# Mutating a nanobody against a Deinococcus DUF3105 domain-containing protein

The target was a DUF3105 domain-containing protein from Deinococcus, possibly a single domain of it: MSKASPPANVKINPAPPRRTLWPVLLIGSGALLLVGATWWARSANETGDLGLTFANQGQEHIAVGADHGDYNSFPATSGWHDREPQPWGRFAYTVEPERLIHNLEHGGVVIQYNPALVQGAETRLENVQRRFPNKTVVAPNAALKVPVAVTAWRRLYTLDGVDETRIVAFVERYKNRAPERFPD

The starting nanobody, numbered sequentially rather than by an antibody scheme: EVQLVESGGGLVQPGGSLRLSCAASGFTISDYAIAWFRQAPGKEREGVSGIRPVYGTTYYADSVKGRFTISSDNAKNTVYLQMNSLRPEDTAVYYCARGRIKRSSGISEKGYEYWGKGTLVTVSS

The predicted pose of the binder on its target:
Amino acid sequence: MSKASPPANVKINPAPPRRTLWPVLLIGSGALLLVGATWWARSANETGDLGLTFANQGQEHIAVGADHGDYNSFPATSGWHDREPQPWGRFAYTVEPERLIHNLEHGGVVIQYNPALVQGAETRLENVQRRFPNKTVVAPNAALKVPVAVTAWRRLYTLDGVDETRIVAFVERYKNRAPERFPD
Amino acid sequence: EVQLVESGGGLVQPGGSLRLSCAASGFTISDYAIAWFRQAPGKEREGVSGIRPVYGTTYYADSVKGRFTISSDNAKNTVYLQMNSLRPEDTAVYYCARGRIKRSSGISEKGYEYWGKGTLVTVSS
């Protein structure tokens, strides 16, 4: 827990352009602007974070197969990982978290599904992977207790099925938001 | 009820081979980490090998690398330890244990919460 309190910016904030002042006749207009501003802010916040965020477990590379502590999420979203990532793409086999975390560290998004809980996910996710060919990995994971789990660095979004719109929104929101930012 | 039942222990000559089985019930092994530990008379229990069956990832203590192989059969809900080139110092009671899926395949004892009763392996001339 950081003591990074809010006030470091106060003394250094350059003045923005001044806003015009509103006279008393703005009471009605001010109320409409306030309602509009709160509605806009609520709408922007409602499109903000998707899923859950987890504490950063670091970026330590480990030898393949090396012992390490517990990840703080399942699927894992940060922490100890292999030197080599998974290639981007769709895969018919389960990939270990130590490999996939490296993809997340590079700003990638991993889409895992439990084949027992959702049919045809591999094929139905093809459009998402092709849309983000150098930033996504799609793979099965029979240990998932939900049909679909989508991860980015420190973030986990679970879904009751393949919902391409929600998955694309997550990818667009969270790709390239990781310690090693690699452009698409 | 969570149970881990080890079997396949016995007496074997140095250089011989033995295969241990850990049959799990009350849970699905693919949801967990599974490991083998051993304890020789008068010694502390030590980790031997671990596996996360859903990933197939494995870990081996340095003393057994190249001689022992851990594997799983998810359909039988069973983990195996194939022990080759056995030595007298491999003589011990071997225990199977279950740990959380969020861990590595490693052999740190503190990560394992449920334990079997063990099976004796004796390597002697």
């Amino acid at each position: 827990m950081s003591k990074a309190s809010p006030p470091a910016n106060v003394k250094i904030n350059p003045a923005p352009p001044r806003r015009t002042l509103w006279p008393v006749l703005l009471i009605g207009s001010g109320a409409l602007l306030l309602v509009g501003a709160t509605w806009w802010a609520r709408s922007a916040n409602e499109t903000g974070d998707l899923g859950l965020t987890f504490a950063n477990q670091g970026q330590e590379h480990i030898a393949v197969g090396a012992d390490h502590g517990d990840y703080n999420s399942f699927p894992a979203t940060s922490g100890w990982h292999d030197r080599e990532p998974q290639p981007w793409g769709r895969f018919a086999y389960t990939v270990e978290p130590e490999r996939l975390i490296h993809n997340l560290e590079h700003g990638g998004v991993v889409i895992q599904y439990n084949p027992a809980l959702v049919q045809g996910a591999e094929t139905r996710l093809e459009n998402v992977q092709r849309r983000f060919p150098n930033k996504t990995v799609v793979a099965p994971n029979a240990a998932l207790k939900v049909p679909v789990a989508v991860t980015a660095w420190r973030r986990l979004y679970t879904l009751d099925g393949v919902d391409e719109t929600r998955i694309v929104a997550f990818v667009e929101r969270y790709k390239n938001r990781a310690p090693e930012r690699f452009p698409d | 009820e969570v149970q881990l039942v080890e079997s396949g222990g016995g007496l074997v000559q140095p250089g011989g081979s033995l295969r241990l089985s850990c049959a799990a019930s009350g849970f699905t092994i693919s949801d967990y980490a599974i490991a083998w530990f051993r304890q020789a008379p008068g010694k502390e229990r030590e980790g031997v090998s671990g596996i996360r069956p859903v990933y197939g990832t494995t870990y081996y203590a340095d003393s057994v690398k190249g001689r022992f192989t851990i594997s799983s059969d998810n359909a039988k809900n069973t983990v195996y330890l194939q022990m080759n080139s056995l030595r007298p110092e491999d003589t011990a009671v071997y225990y199977c244990a279950r740990g959380r899926i969020k861990r590595s395949s490693g052999i740190s004892e503190k990560g394992y919460e449920y334990w079997g009763k063990g099976t004796l392996v004796t390597v002697s001339s």

All structures and effects on binding here were computed predictions, not measurements.

## Candidate 1: S108H

The binder with S108H was predicted to underperform its parent, the starting design, by a wide margin. In CDR3, the backbone of S108 had hydrogen-bonded to target D67, whereas histidine only packed against it. Binder R52 gained a salt bridge to target E96, but binder V54 and K102 both lost some packing. The larger ring probably disturbed how the loop sat.

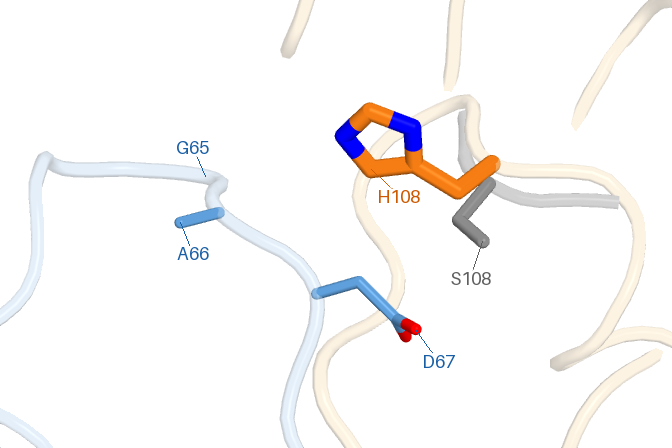
S108H near target G65, A66 and D67, with the parent superposed on the new pose, the old side chain gray, the new one orange and target residues blue. Dashes in these pictures mark polar contacts in a single prediction; some don't hold up in repeat predictions, and the text doesn't count them.

## Candidate 2: Y59D

The Y59D mutation sharply reduced predicted affinity. Y59, in CDR2, had rested against target A66, and with aspartate there the binder could not be placed reliably. A carboxylate so near target D67 may have been repelled, besides offering little surface for packing.

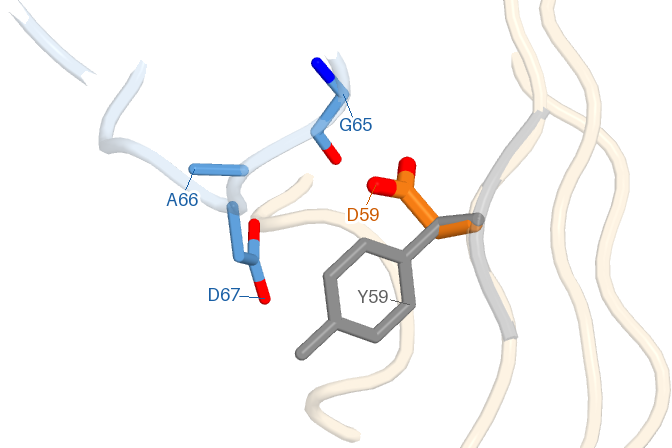
Y59D modelled in the parent's pose, beside target G65, A66 and D67.

## Candidate 3: V54F

The V54F variant was dropped, its computed binding far worse than the parent's. The CDR2 valine had packed against target A142 and A143, while phenylalanine gave no dependable complex. Both are hydrophobic, so I suspect the ring was too bulky or rigid for the site.

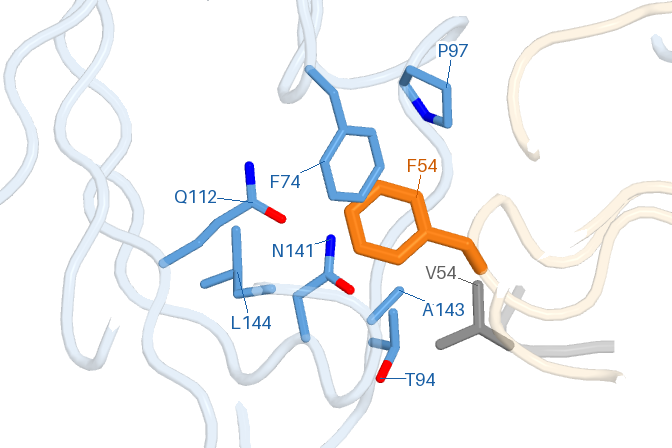
V54F superposed on the parent's pose, among target residues including F74, T94 and A143.

## Candidate 4: K102Y

The K102Y variant was expected to lose much of its affinity. K102, in CDR3, had formed a main-chain hydrogen bond with target Y71 and lain against Y71, S73 and F74. Tyrosine touched only target D70. The binder shifted, and its I107 and S108 lost their backbone bonds to target D67. Lysine's slender chain apparently allowed a close approach that the ring did not.

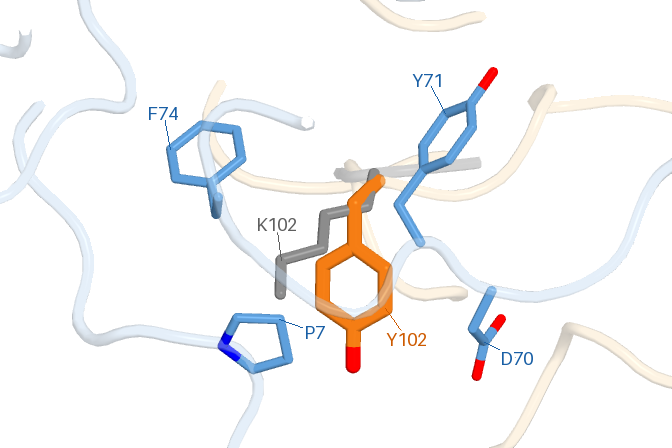
K102Y with target D70, Y71 and F74, the parent overlaid on the new pose.

## Candidate 5: R52H

The binder bearing R52H was predicted to engage the target far less tightly than the parent. R52, in CDR2, had packed on target P97 and formed a salt bridge with E98, both helical residues. Histidine, shorter and mostly uncharged, left no credible pose. In this parent, the binder seemed to depend on arginine's reach or charge.

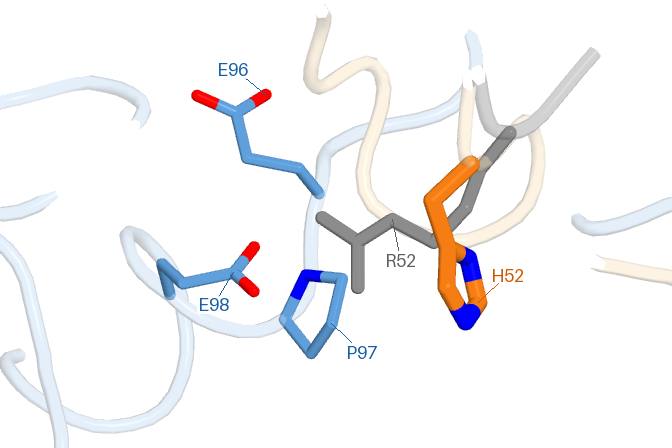
R52H placed in the parent's pose, next to target E96, P97 and E98.

## Candidate 6: R100S

With R100S, the parent was outperformed in predicted binding, and this variant became the new parent. R100, in CDR3, had made a salt bridge with target D70, whereas serine had no consistent contact. The pose moved, and target D67 lost its salt bridge with binder R103 and its bonds to the backbone of binder I107 and S108. Those losses do not explain a gain, though removing a long side chain may have let the loop settle more comfortably.

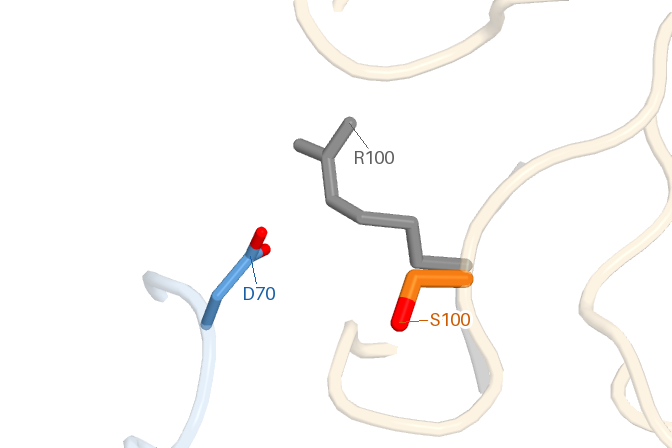
The R100S mutation, shown with target D70.

## Candidate 7: R52H

On the R100S background, the binder with R52H roughly matched the parent in predicted binding and was not kept. Arginine's contacts with target P97 and E98 disappeared, and histidine made no lasting replacement. The mutation that had been so costly was now tolerated, which suggested that the repositioned binder leaned less on this salt bridge.

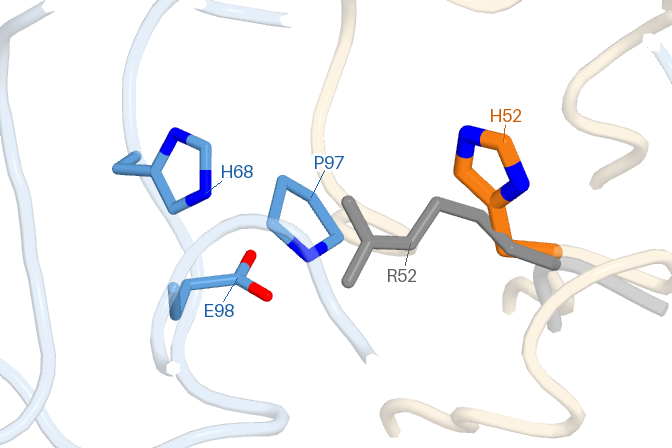
R52H with target H68, P97 and E98.

## Candidate 8: S104F

The S104F mutation greatly reduced computed affinity. This CDR3 serine had hydrogen-bonded to target D67 and the backbone of H68, packing against both. Phenylalanine packed on target G65, A66 and H68 and made a main-chain bond to H68, but lost the bond to D67. The binder shifted, pulling its Y59 off target A66 and D67. The extra hydrophobic surface apparently could not replace a small hydroxyl suited to this polar loop.

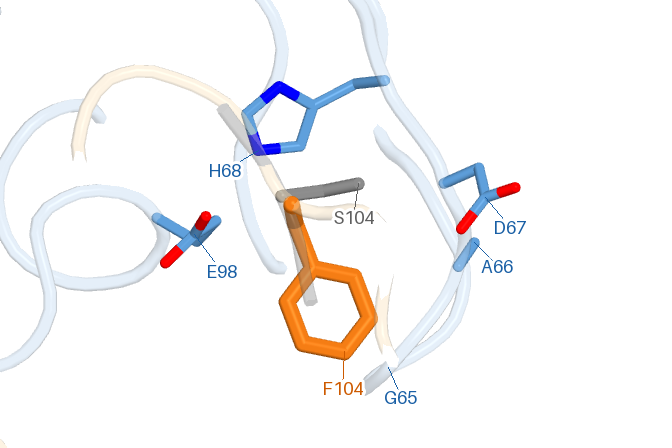
S104F with target G65, A66, D67, H68 and E98.

## Candidate 9: I101M

The I101M variant was set aside, as it was predicted to bind worse. Both side chains packed from CDR3 against target F74, and binder R103 and S108 even recovered their interactions with target D67. The contacts therefore did not account for the decline. Flexible methionine may simply have made a looser partner for the ring than branched isoleucine.

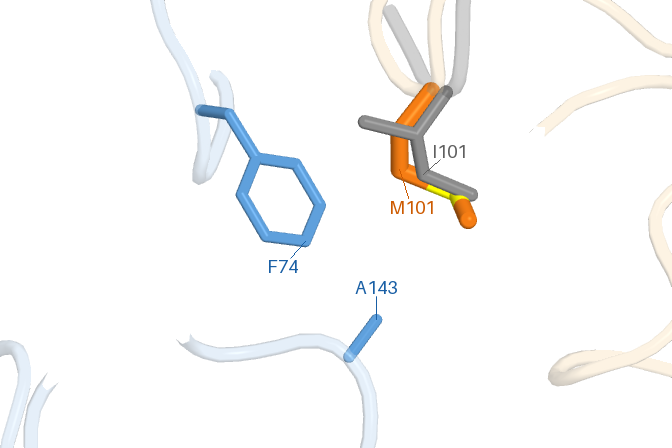
I101M beside target F74 and A143.

## Candidate 10: I101P

The I101P variant was expected to suffer a large loss of affinity. Where isoleucine had met target F74, proline yielded no trustworthy complex. Proline restricts the backbone, and it may have distorted CDR3 just before binder K102 paired with the main chain of target Y71.

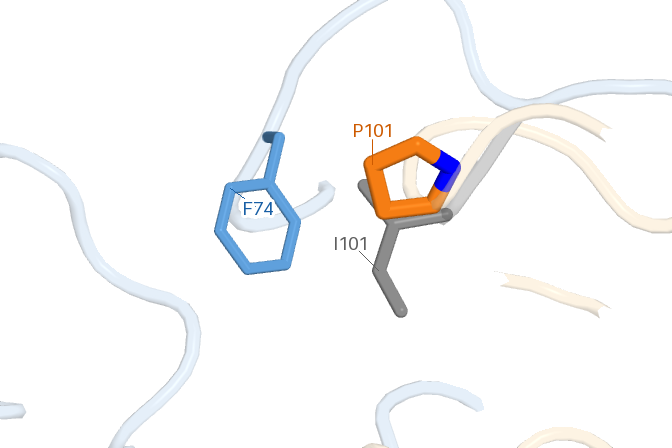
I101P overlaid on the parent's pose, near target F74.

## Candidate 11: Y55V

The binder bearing Y55V engaged the target much less tightly in the prediction. Y55, in CDR2, had lain along target T94, V95, E96 and P97, where a loop enters a helix. With valine, no pose was convincing. It was presumably too short to cover the stretch that the flat ring had spanned.

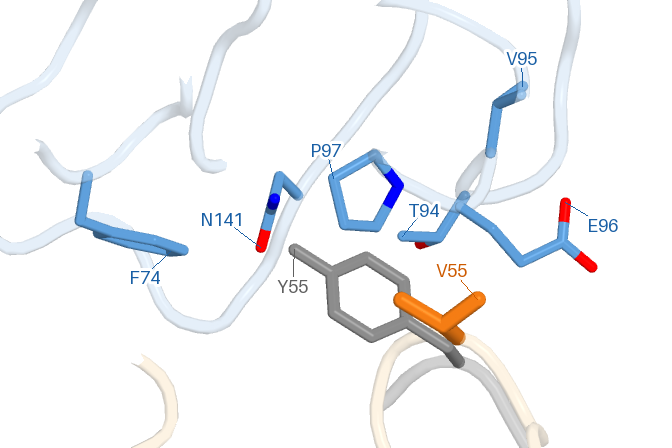
Y55V in the parent's pose, with target F74, T94 through P97, and N141.

## Candidate 12: V54L

Once V54L was introduced, the parent was surpassed in computed binding, and the mutation was carried forward alongside R100S. In this parent, valine had touched only target A143, while leucine also reached T94. The pose adjusted, and binder Y59 left target A66 while binder S104 lost its bond to the H68 backbone. Leucine probably filled spare room without the rigid bulk of phenylalanine, although that ring had been tried on a different parent.

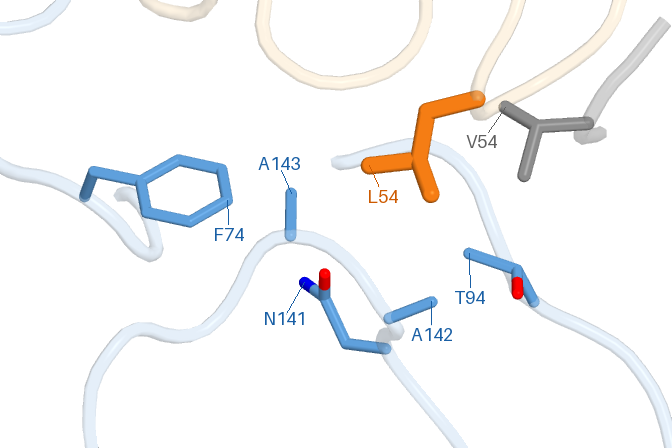
V54L among target F74, T94, N141, A142 and A143.

## Candidate 13: Y112F

The binder with Y112F was predicted to perform about as well as the parent, which stayed in place. Neither residue at this CDR3 position held a persistent contact with the target. Although the pose shifted, the hydroxyl seemed dispensable.

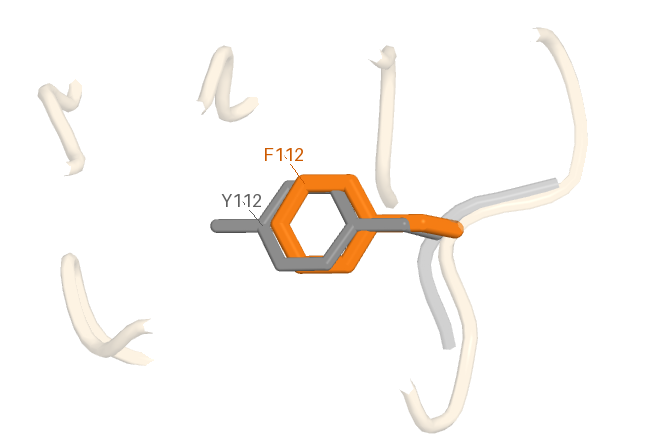
Y112F with the parent superposed on the new pose and no target residue near enough to draw.

## Candidate 14: D31M

The D31M mutation lowered predicted affinity. D31, in CDR1, had formed a salt bridge with target K145, and methionine traded it for packing on A143. Hydrogen bonds returned between binder S104 and target H68, and between binder S108 and target D67, without making up the difference. The charge pair was probably worth more than a hydrophobic touch on alanine.

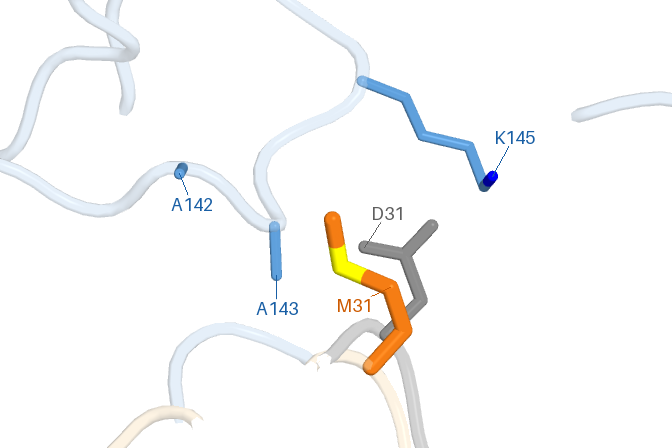
D31M with target A142, A143 and K145.

## Candidate 15: Y55G

The Y55G variant was discarded, with far poorer modelled binding. Glycine removed the side chain that had covered target T94 through P97, and the binder found no reliable placement. Added loop flexibility may have contributed, but together with valine the result pointed to the missing ring.

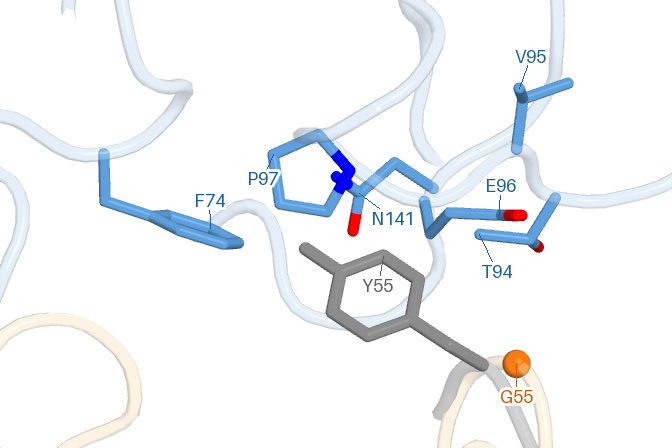
Y55G superposed on the parent's pose, with target F74, T94 through P97, and N141.

## Candidate 16: Y114E

The Y114E variant was expected to keep roughly the parent's affinity and was not adopted. At the end of CDR3, neither tyrosine nor glutamate touched the target consistently. The pose moved, but the new charge was presumably too peripheral to matter.

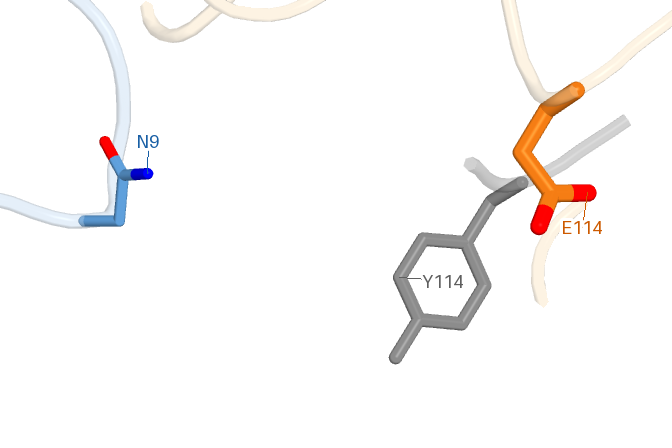
The Y114E mutation, shown with target N9.

## Candidate 17: I107V

The binder bearing I107V was predicted to engage the target about as tightly as the parent, which was retained. Both side chains only grazed target D67 from CDR3, so the missing methyl group probably had little to do. Binder S104 regained its bond to the backbone of target H68, with no evident benefit.

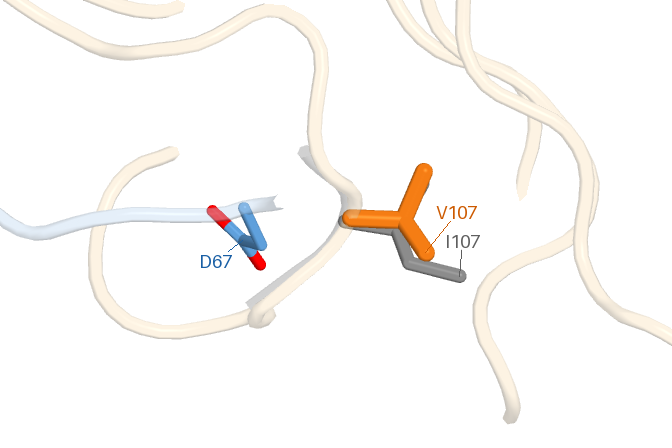
I107V next to target D67.

## What the target wanted from a binder

The best design carried V54L and R100S, had a confidently modelled interface, and was predicted to bind better than the starting nanobody: EVQLVESGGGLVQPGGSLRLSCAASGFTISDYAIAWFRQAPGKEREGVSGIRPLYGTTYYADSVKGRFTISSDNAKNTVYLQMNSLRPEDTAVYYCARGSIKRSSGISEKGYEYWGKGTLVTVSS

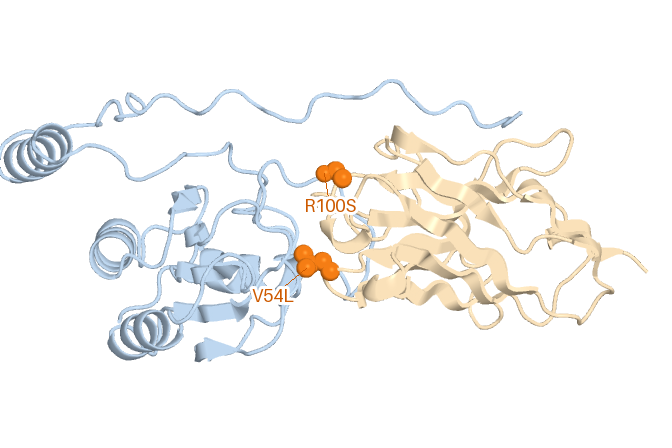
The final complex, with the target pale blue, the binder pale orange and the mutated side chains as orange spheres.

The predictions favored close packing across the target's loops. In CDR2, that meant the large ring of Y55 along target T94 through P97, and a medium aliphatic side chain, L54, against target T94 and A143. In CDR3, they favored branched I101 on target F74, slender K102 bonded to the main chain of target Y71, and small, polar S104 at target D67.

Salt bridges were unequal. The predictions favored keeping binder D31 opposite target K145, while binder R52 at target E98 was critical before R100S but replaceable afterward. At binder position 100, serine was preferred even though arginine paired with target D70. Binder positions 107, 112 and 114 tolerated the mutations tried.

The changes to avoid in the binder, on these predictions, were bulky rings at 54, 102, 104 and 108, a smaller residue at 55, methionine or proline at 101, and aspartate at 59, near the target's own acidic D67.